Interviewer: The target is a DUF4398 domain-containing protein from Flavobacterium.

Target sequence: MKKFIAVLALLFSVVSFAQKSPVTAAVIKDIEKQKEKIQTELKKNDRNAALATVVALRADVHRLYESASITFAENKEKLRIAEAAYLASGKTEKLIRSQYSDKEIEKSLDEIIKNLNSIKD

Starting minibinder: SDEDEEERRERREAMKAELMIMLAALMVALKILEEDEDEGEETEELKKLLKSMIEKIIRAIARI

Designer: All structures and binding effects here are computed rather than measured, so they may be mistaken.

Interviewer: What does L19F, in the binder's first helix, do?

Designer: It is predicted to bind more tightly, and becomes the working design. Leucine only grazes the target's S67 and I70, whereas phenylalanine rests against both. The broader ring probably fills space that leucine leaves open. Elsewhere, binder R8 gains a salt bridge to target D60.

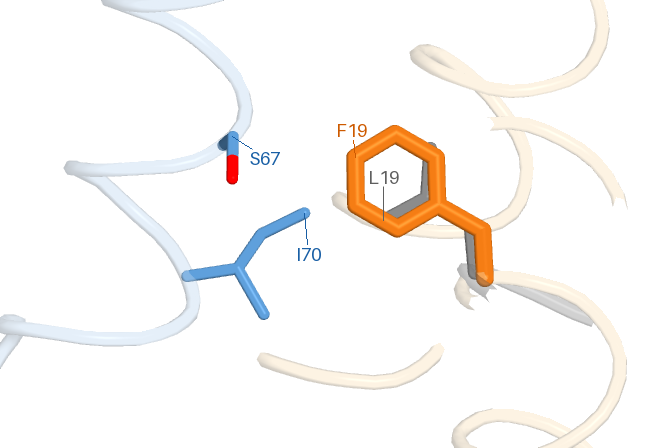
L19F beside target S67 and I70, with the old side chain gray, the new one orange and target residues blue. Each close-up shows one of several predicted models, with close polar atoms joined by dashes; only those that persist from model to model count as bonds in the text.

Interviewer: And E3P, near the start of that helix?

Designer: Predicted binding is about the same, so glutamate stays. Neither residue keeps up any contact with the target, and a helix often tolerates proline in its first turn. The bridge from binder R8 to target D60 disappears without an evident cost.

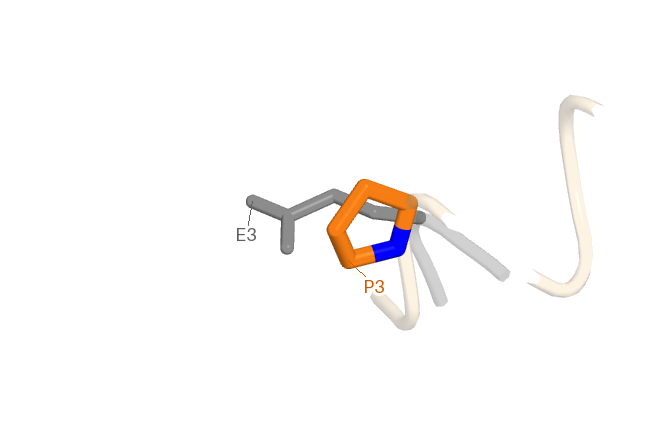
E3P, with no target residue near enough to draw.

Interviewer: What about E42D, in the second helix?

Designer: This candidate is expected to bind about as well as the working design, and is set aside. Both acids lie against target F4, so shortening the side chain preserves the charge and the contact.

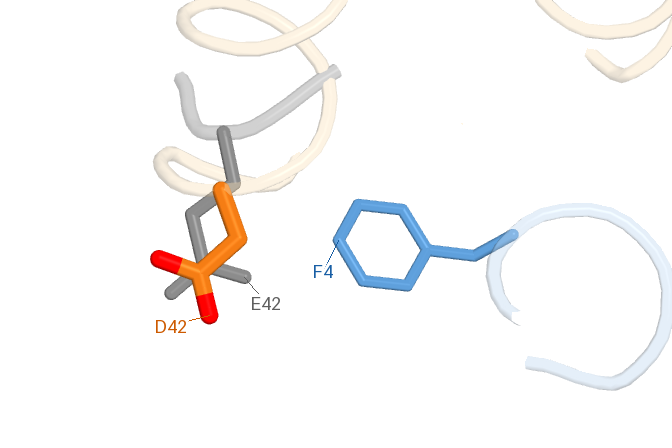
E42D next to target F4.

Interviewer: How does D2A/K56N/I57A fare?

Designer: The prediction is tighter binding, and all three replacements are carried forward. Binder position 2 stays clear of the target. At 56, lysine leans on target I70, while asparagine sits against S69 and hydrogen-bonds to its backbone. At 57, alanine still touches I70, as isoleucine does.

The changes spread further: binder M22 reaches target I70 and binder L49 reaches E74, while the first helix loses contacts with target V7, V14 and V27. The new hydrogen bond may help, but because the replacements arrive together, none can be given the credit.

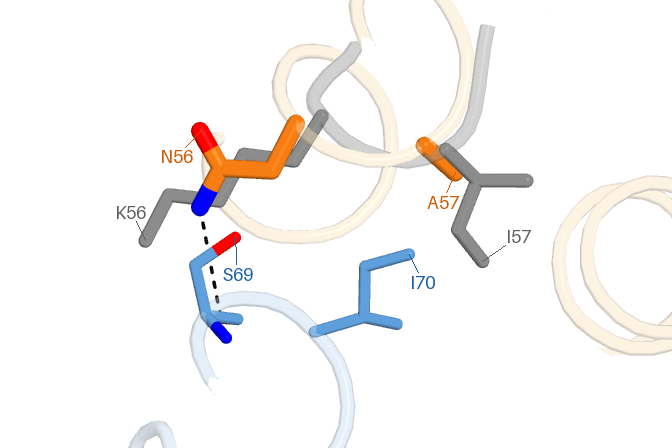
K56N/I57A with target S69 and I70.

Interviewer: What happens with A57D?

Designer: It is predicted to bind much more weakly, so alanine remains. Aspartate still meets target I70, but that puts a charged group against a hydrocarbon side chain. The likely cost is stripping water from the carboxylate without offering it a polar partner. Binder M53 also gains contact with I70, which does not make up the loss.

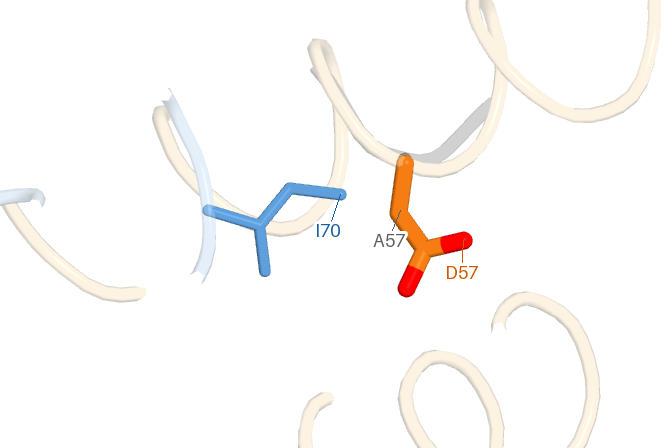
A57D against target I70.

Interviewer: Back in the first helix, what about M22Y?

Designer: Far weaker binding is predicted, and the working design keeps methionine. That side chain nestles among target V14, F17, I70 and T71. Tyrosine retains V14 and I70 and reaches V15 and A18, but gives up F17 and T71. Binder E18 and I21 lose their hold on F17 too. Although other contacts form, I infer that the rigid, bulky ring fits poorly where a flexible chain can adapt.

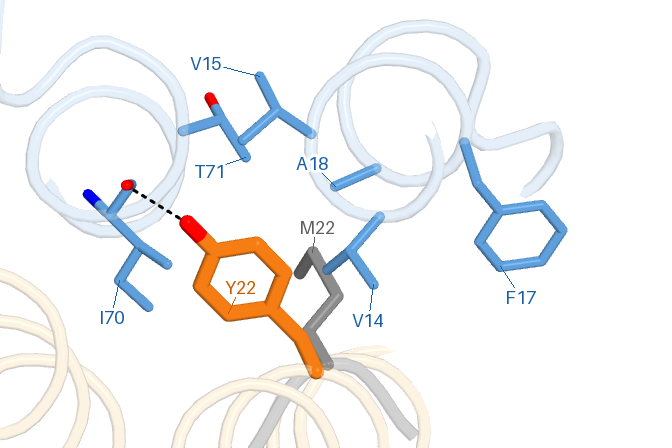
M22Y among target V14, V15, F17, A18, I70 and T71.

Interviewer: What is the result for N56Q?

Designer: The candidate is predicted to bind far more weakly and is dropped. Glutamine still touches target S69, but lacks asparagine's hydrogen bond to the backbone there. Both carry an amide, so the extra methylene probably puts that group out of position. Binder L49 also loses target E74, and binder I64 loses target R63.

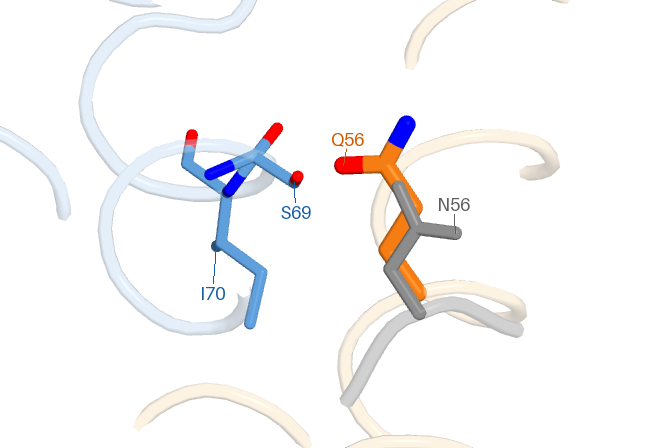
N56Q near target S69 and I70.

Interviewer: And the neighboring position, with E55R?

Designer: Predicted binding hardly changes, so E55 stays. Neither side chain engages the target consistently, which may be why even reversing the charge matters so little.

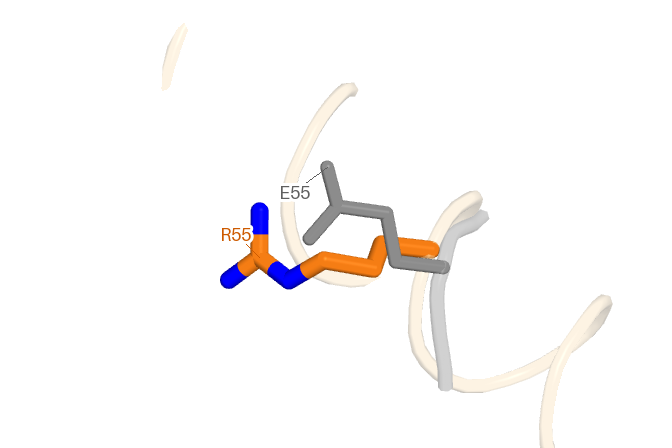
E55R, with no target residue within drawing range.

Interviewer: What does R63S do, near the binder's end?

Designer: It leaves expected binding about level and is not adopted. The binder's arginine forms a salt bridge with target E66, whereas serine just brushes H62 and E66. Binder R59 takes up a bridge to E66, possibly compensating.

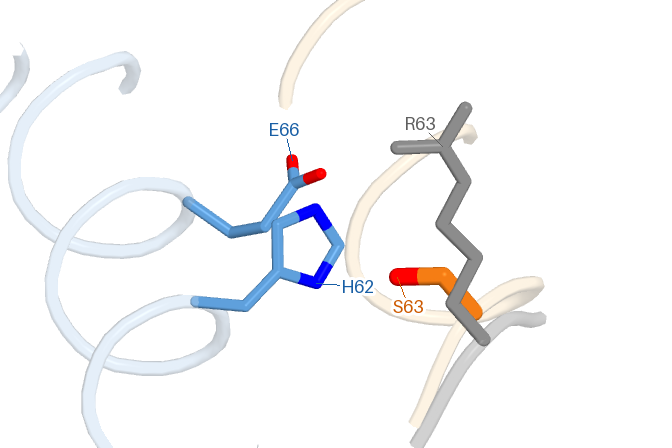
Binder R63S near target H62 and E66.

Interviewer: How about R11H, in the first helix?

Designer: This one is predicted to bind more tightly, and histidine enters the working design. Arginine lies against target A26 and D30, forming a salt bridge with the latter. Histidine keeps the A26 contact and hydrogen-bonds to D30 instead. Meanwhile, binder D4 and E7 gain salt bridges to target K33, and binder R8 bonds to the backbone of target A56. The more compact side chain may let this end of the helix settle into a better polar network.

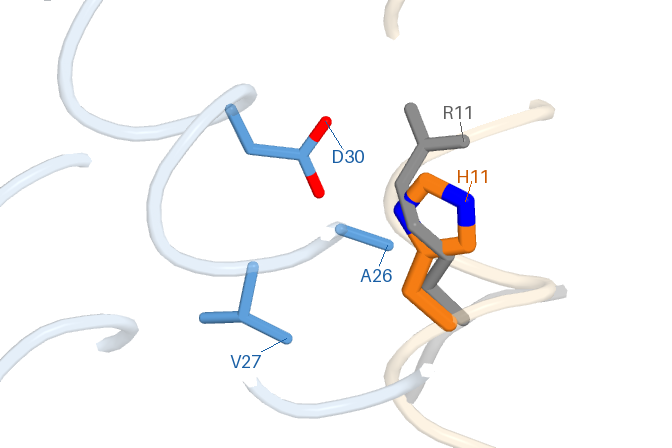
R11H with target A26, V27 and D30.

Interviewer: What comes of A25I, further along that helix?

Designer: There is no clear change in predicted binding, and alanine is retained. Isoleucine makes fuller contact with target L10 and V14, which alanine only skims. Added hydrophobic contact often helps, and the contacts do not explain why it brings nothing here.

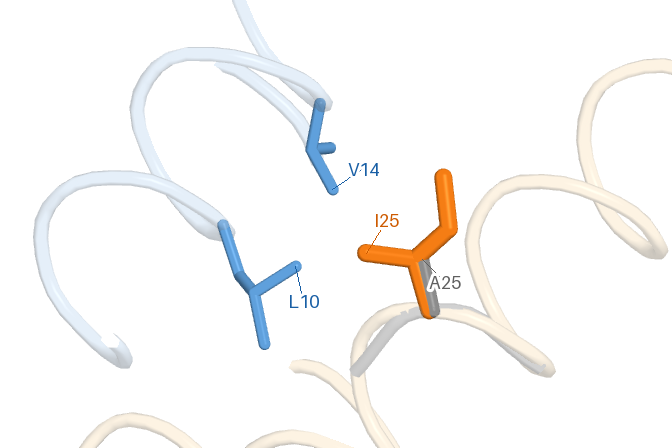
A25I beside target L10 and V14.

Interviewer: And I58K, in the second helix?

Designer: It is expected to bind about equally well, so isoleucine stays. Neither residue has a lasting contact with the target, which probably lets a charge replace a hydrophobic group without disturbing the interface.

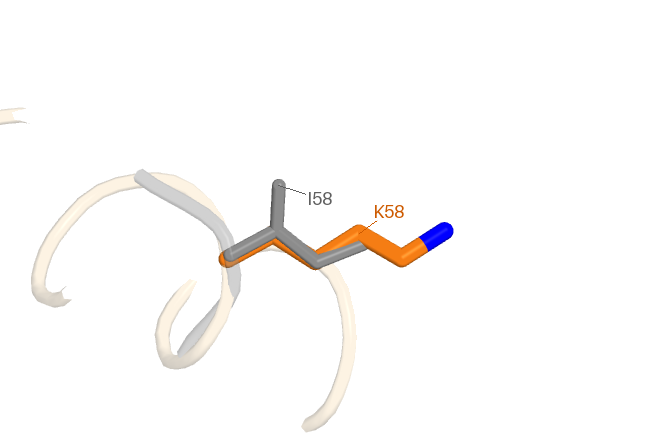
I58K, with no target residue close enough to show.

Interviewer: How does the binder respond to R63N?

Designer: Tighter binding is predicted, and this becomes the working design. In the preceding design, arginine hydrogen-bonds to target H62 and lies against E66. Asparagine hydrogen-bonds to E66, and the backbone of binder I64 gains a hydrogen bond to the target's own R63. Since serine gave no gain on an earlier design, merely removing arginine seems insufficient. The amide probably supplies suitable reach and bonding geometry.

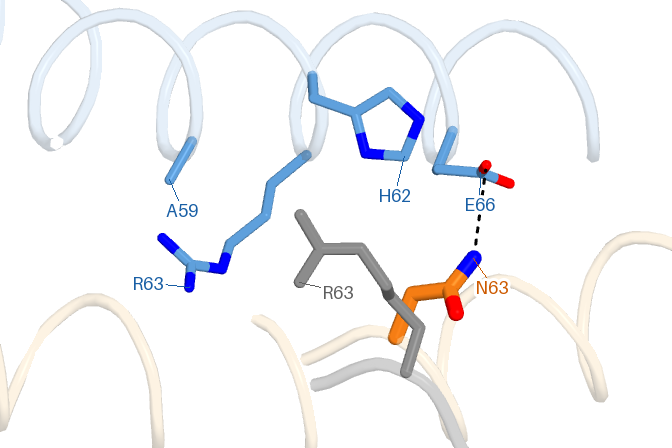
Binder R63N with target A59, H62, R63 and E66.

Interviewer: What if H11R is applied to this design?

Designer: It is predicted to bind more weakly, so histidine remains. Arginine keeps the contact with target A26 and restores the salt bridge to D30. However, binder E7 loses its bridge to target K33, and binder R8 loses its bond to the A56 backbone. This mirrors the earlier swap, suggesting that the surrounding network counts for more than a charge pair with D30.

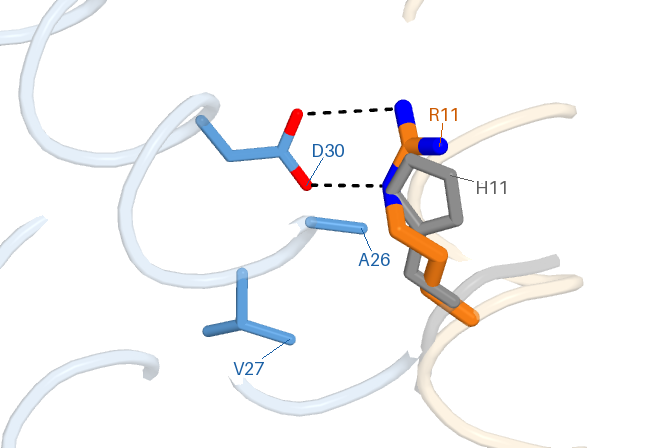
H11R alongside target A26, V27 and D30.

Interviewer: What about I32L, late in the first helix?

Designer: Predicted binding is essentially unchanged, and I32 is kept. Isoleucine rests on target K3 and V7, while leucine touches them only lightly. Binder D36 gains a hydrogen bond to the backbone of target M1, which may offset the looser fit.

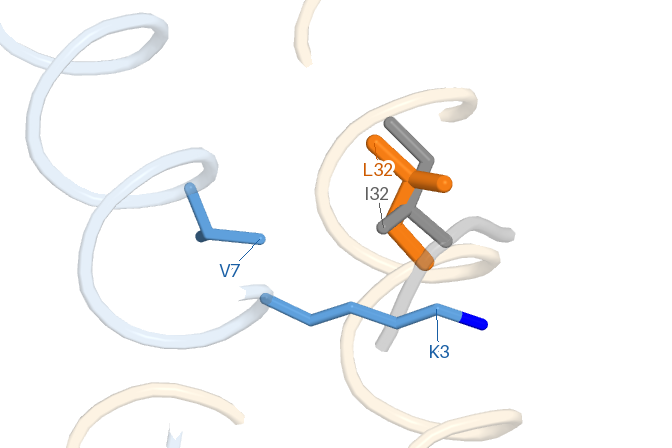
I32L near target K3 and V7.

Interviewer: And I64V, at the binder's last residue?

Designer: The candidate is expected to bind much as before and is not taken up. Isoleucine lies against target R63 and bonds to it through the backbone, whereas valine scarcely reaches it. Binder M22 also loses target A18. These losses seem affordable, which cautions against crediting that backbone bond for the gain from R63N.

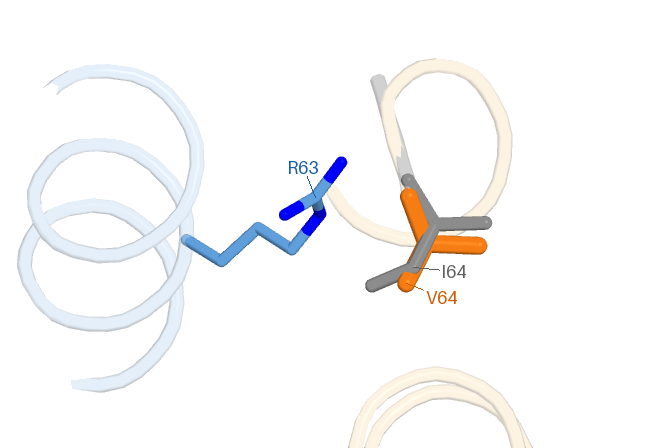
I64V beside target R63.

Interviewer: What does E3P do in the present working design?

Designer: Again, predicted binding holds steady and glutamate stays. Neither residue makes a persistent contact with the target, even though neighboring binder D4 now does.

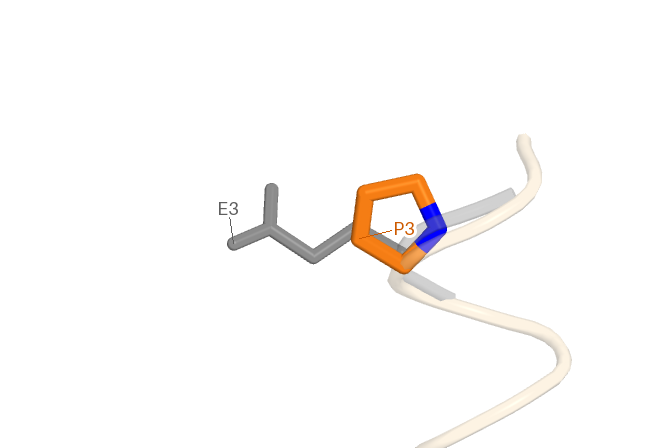
E3P, with no target residue close enough to appear.

Interviewer: What about the combination E3P/H11R/E42D?

Designer: Weaker binding is predicted, so none of these is carried forward. Proline stays off the target, and aspartate keeps the contact with target F4. Arginine lies along target A26, V27 and D30 and forms a salt bridge with D30, but binder D4 and E7 lose their bridges to K33, and binder R8 loses contact with D30. H11R is the likely cause: alone it weakens predicted binding, while the others were each neutral, E42D on an earlier design.

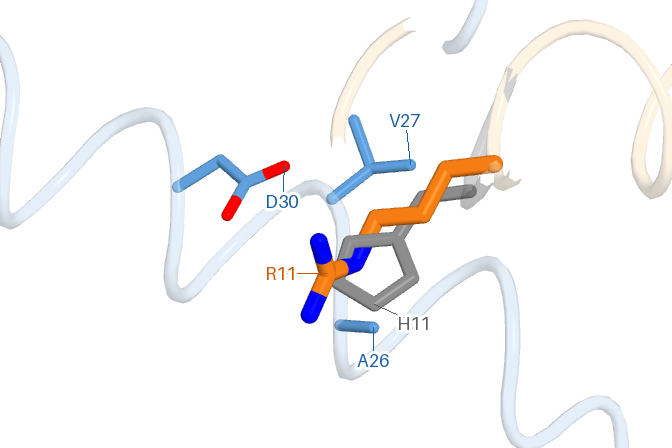
H11R in the combined candidate, with target A26, V27 and D30.

Interviewer: And M22N?

Designer: It is predicted to bind much more weakly, and methionine stays. In the working design, M22 touches target V14, F17, A18 and I70. With asparagine, no reliable bound arrangement emerges, so its contacts cannot be described. A short polar amide plausibly suits this hydrophobic site poorly. Together with tyrosine, it suggests that both shape and nonpolar character matter here.

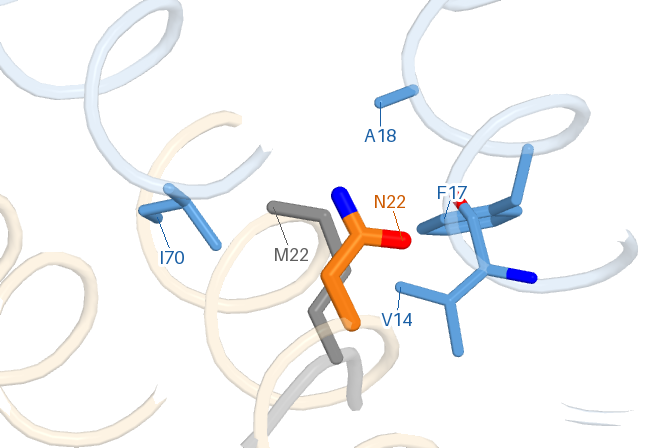
M22N laid onto the earlier design's pose, with target V14, F17, A18 and I70.

Interviewer: Which design comes out best overall?

Designer: The one carrying D2A/R11H/L19F/K56N/I57A/R63N. It is predicted to bind far more tightly than the starting minibinder, and its modelled interface is confident.

Final sequence: SAEDEEERREHREAMKAEFMIMLAALMVALKILEEDEDEGEETEELKKLLKSMIENAIRAIANI

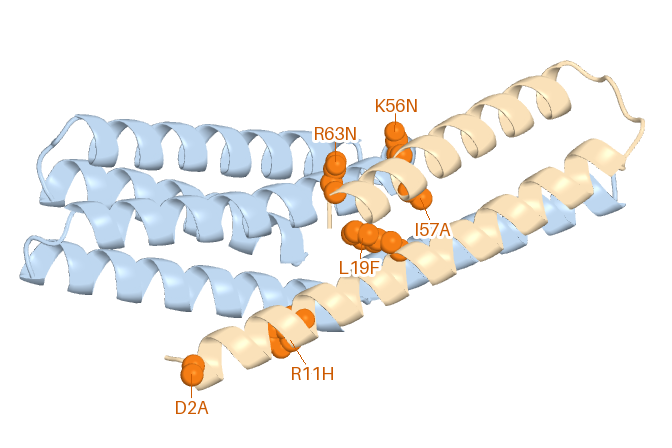
The whole final complex, with the target pale blue, the binder pale orange and side chains that differ from the start shown as orange spheres.

Interviewer: So what does this target want from a binder?

Designer: The predictions favor a closely fitted hydrophobic center. That means flexible methionine at binder position 22, among target V14, F17, A18 and I70, and phenylalanine at 19, against S67 and I70. An uncharged, nonpolar residue suits position 57, also beside I70. Binder I32, L33, L46 and M53 extend the nonpolar contact along the target's N-terminal helix, though only I32 among them was varied.

Around that center, the predictions favor compact hydrogen-bonding side chains: asparagine at 56 for the backbone of target S69, asparagine at 63 for E66, and histidine at 11 for D30. With that histidine come salt bridges from binder D4 and E7 to target K33.

They disfavor tyrosine or asparagine at 22, aspartate at 57 and glutamine at 56, each with a large predicted loss, and also arginine at 11 despite its salt bridge. The replacements tried at binder positions 3, 25, 32, 42, 55, 58 and 64 make little predicted difference, so gaining or losing a contact is not enough to judge a design.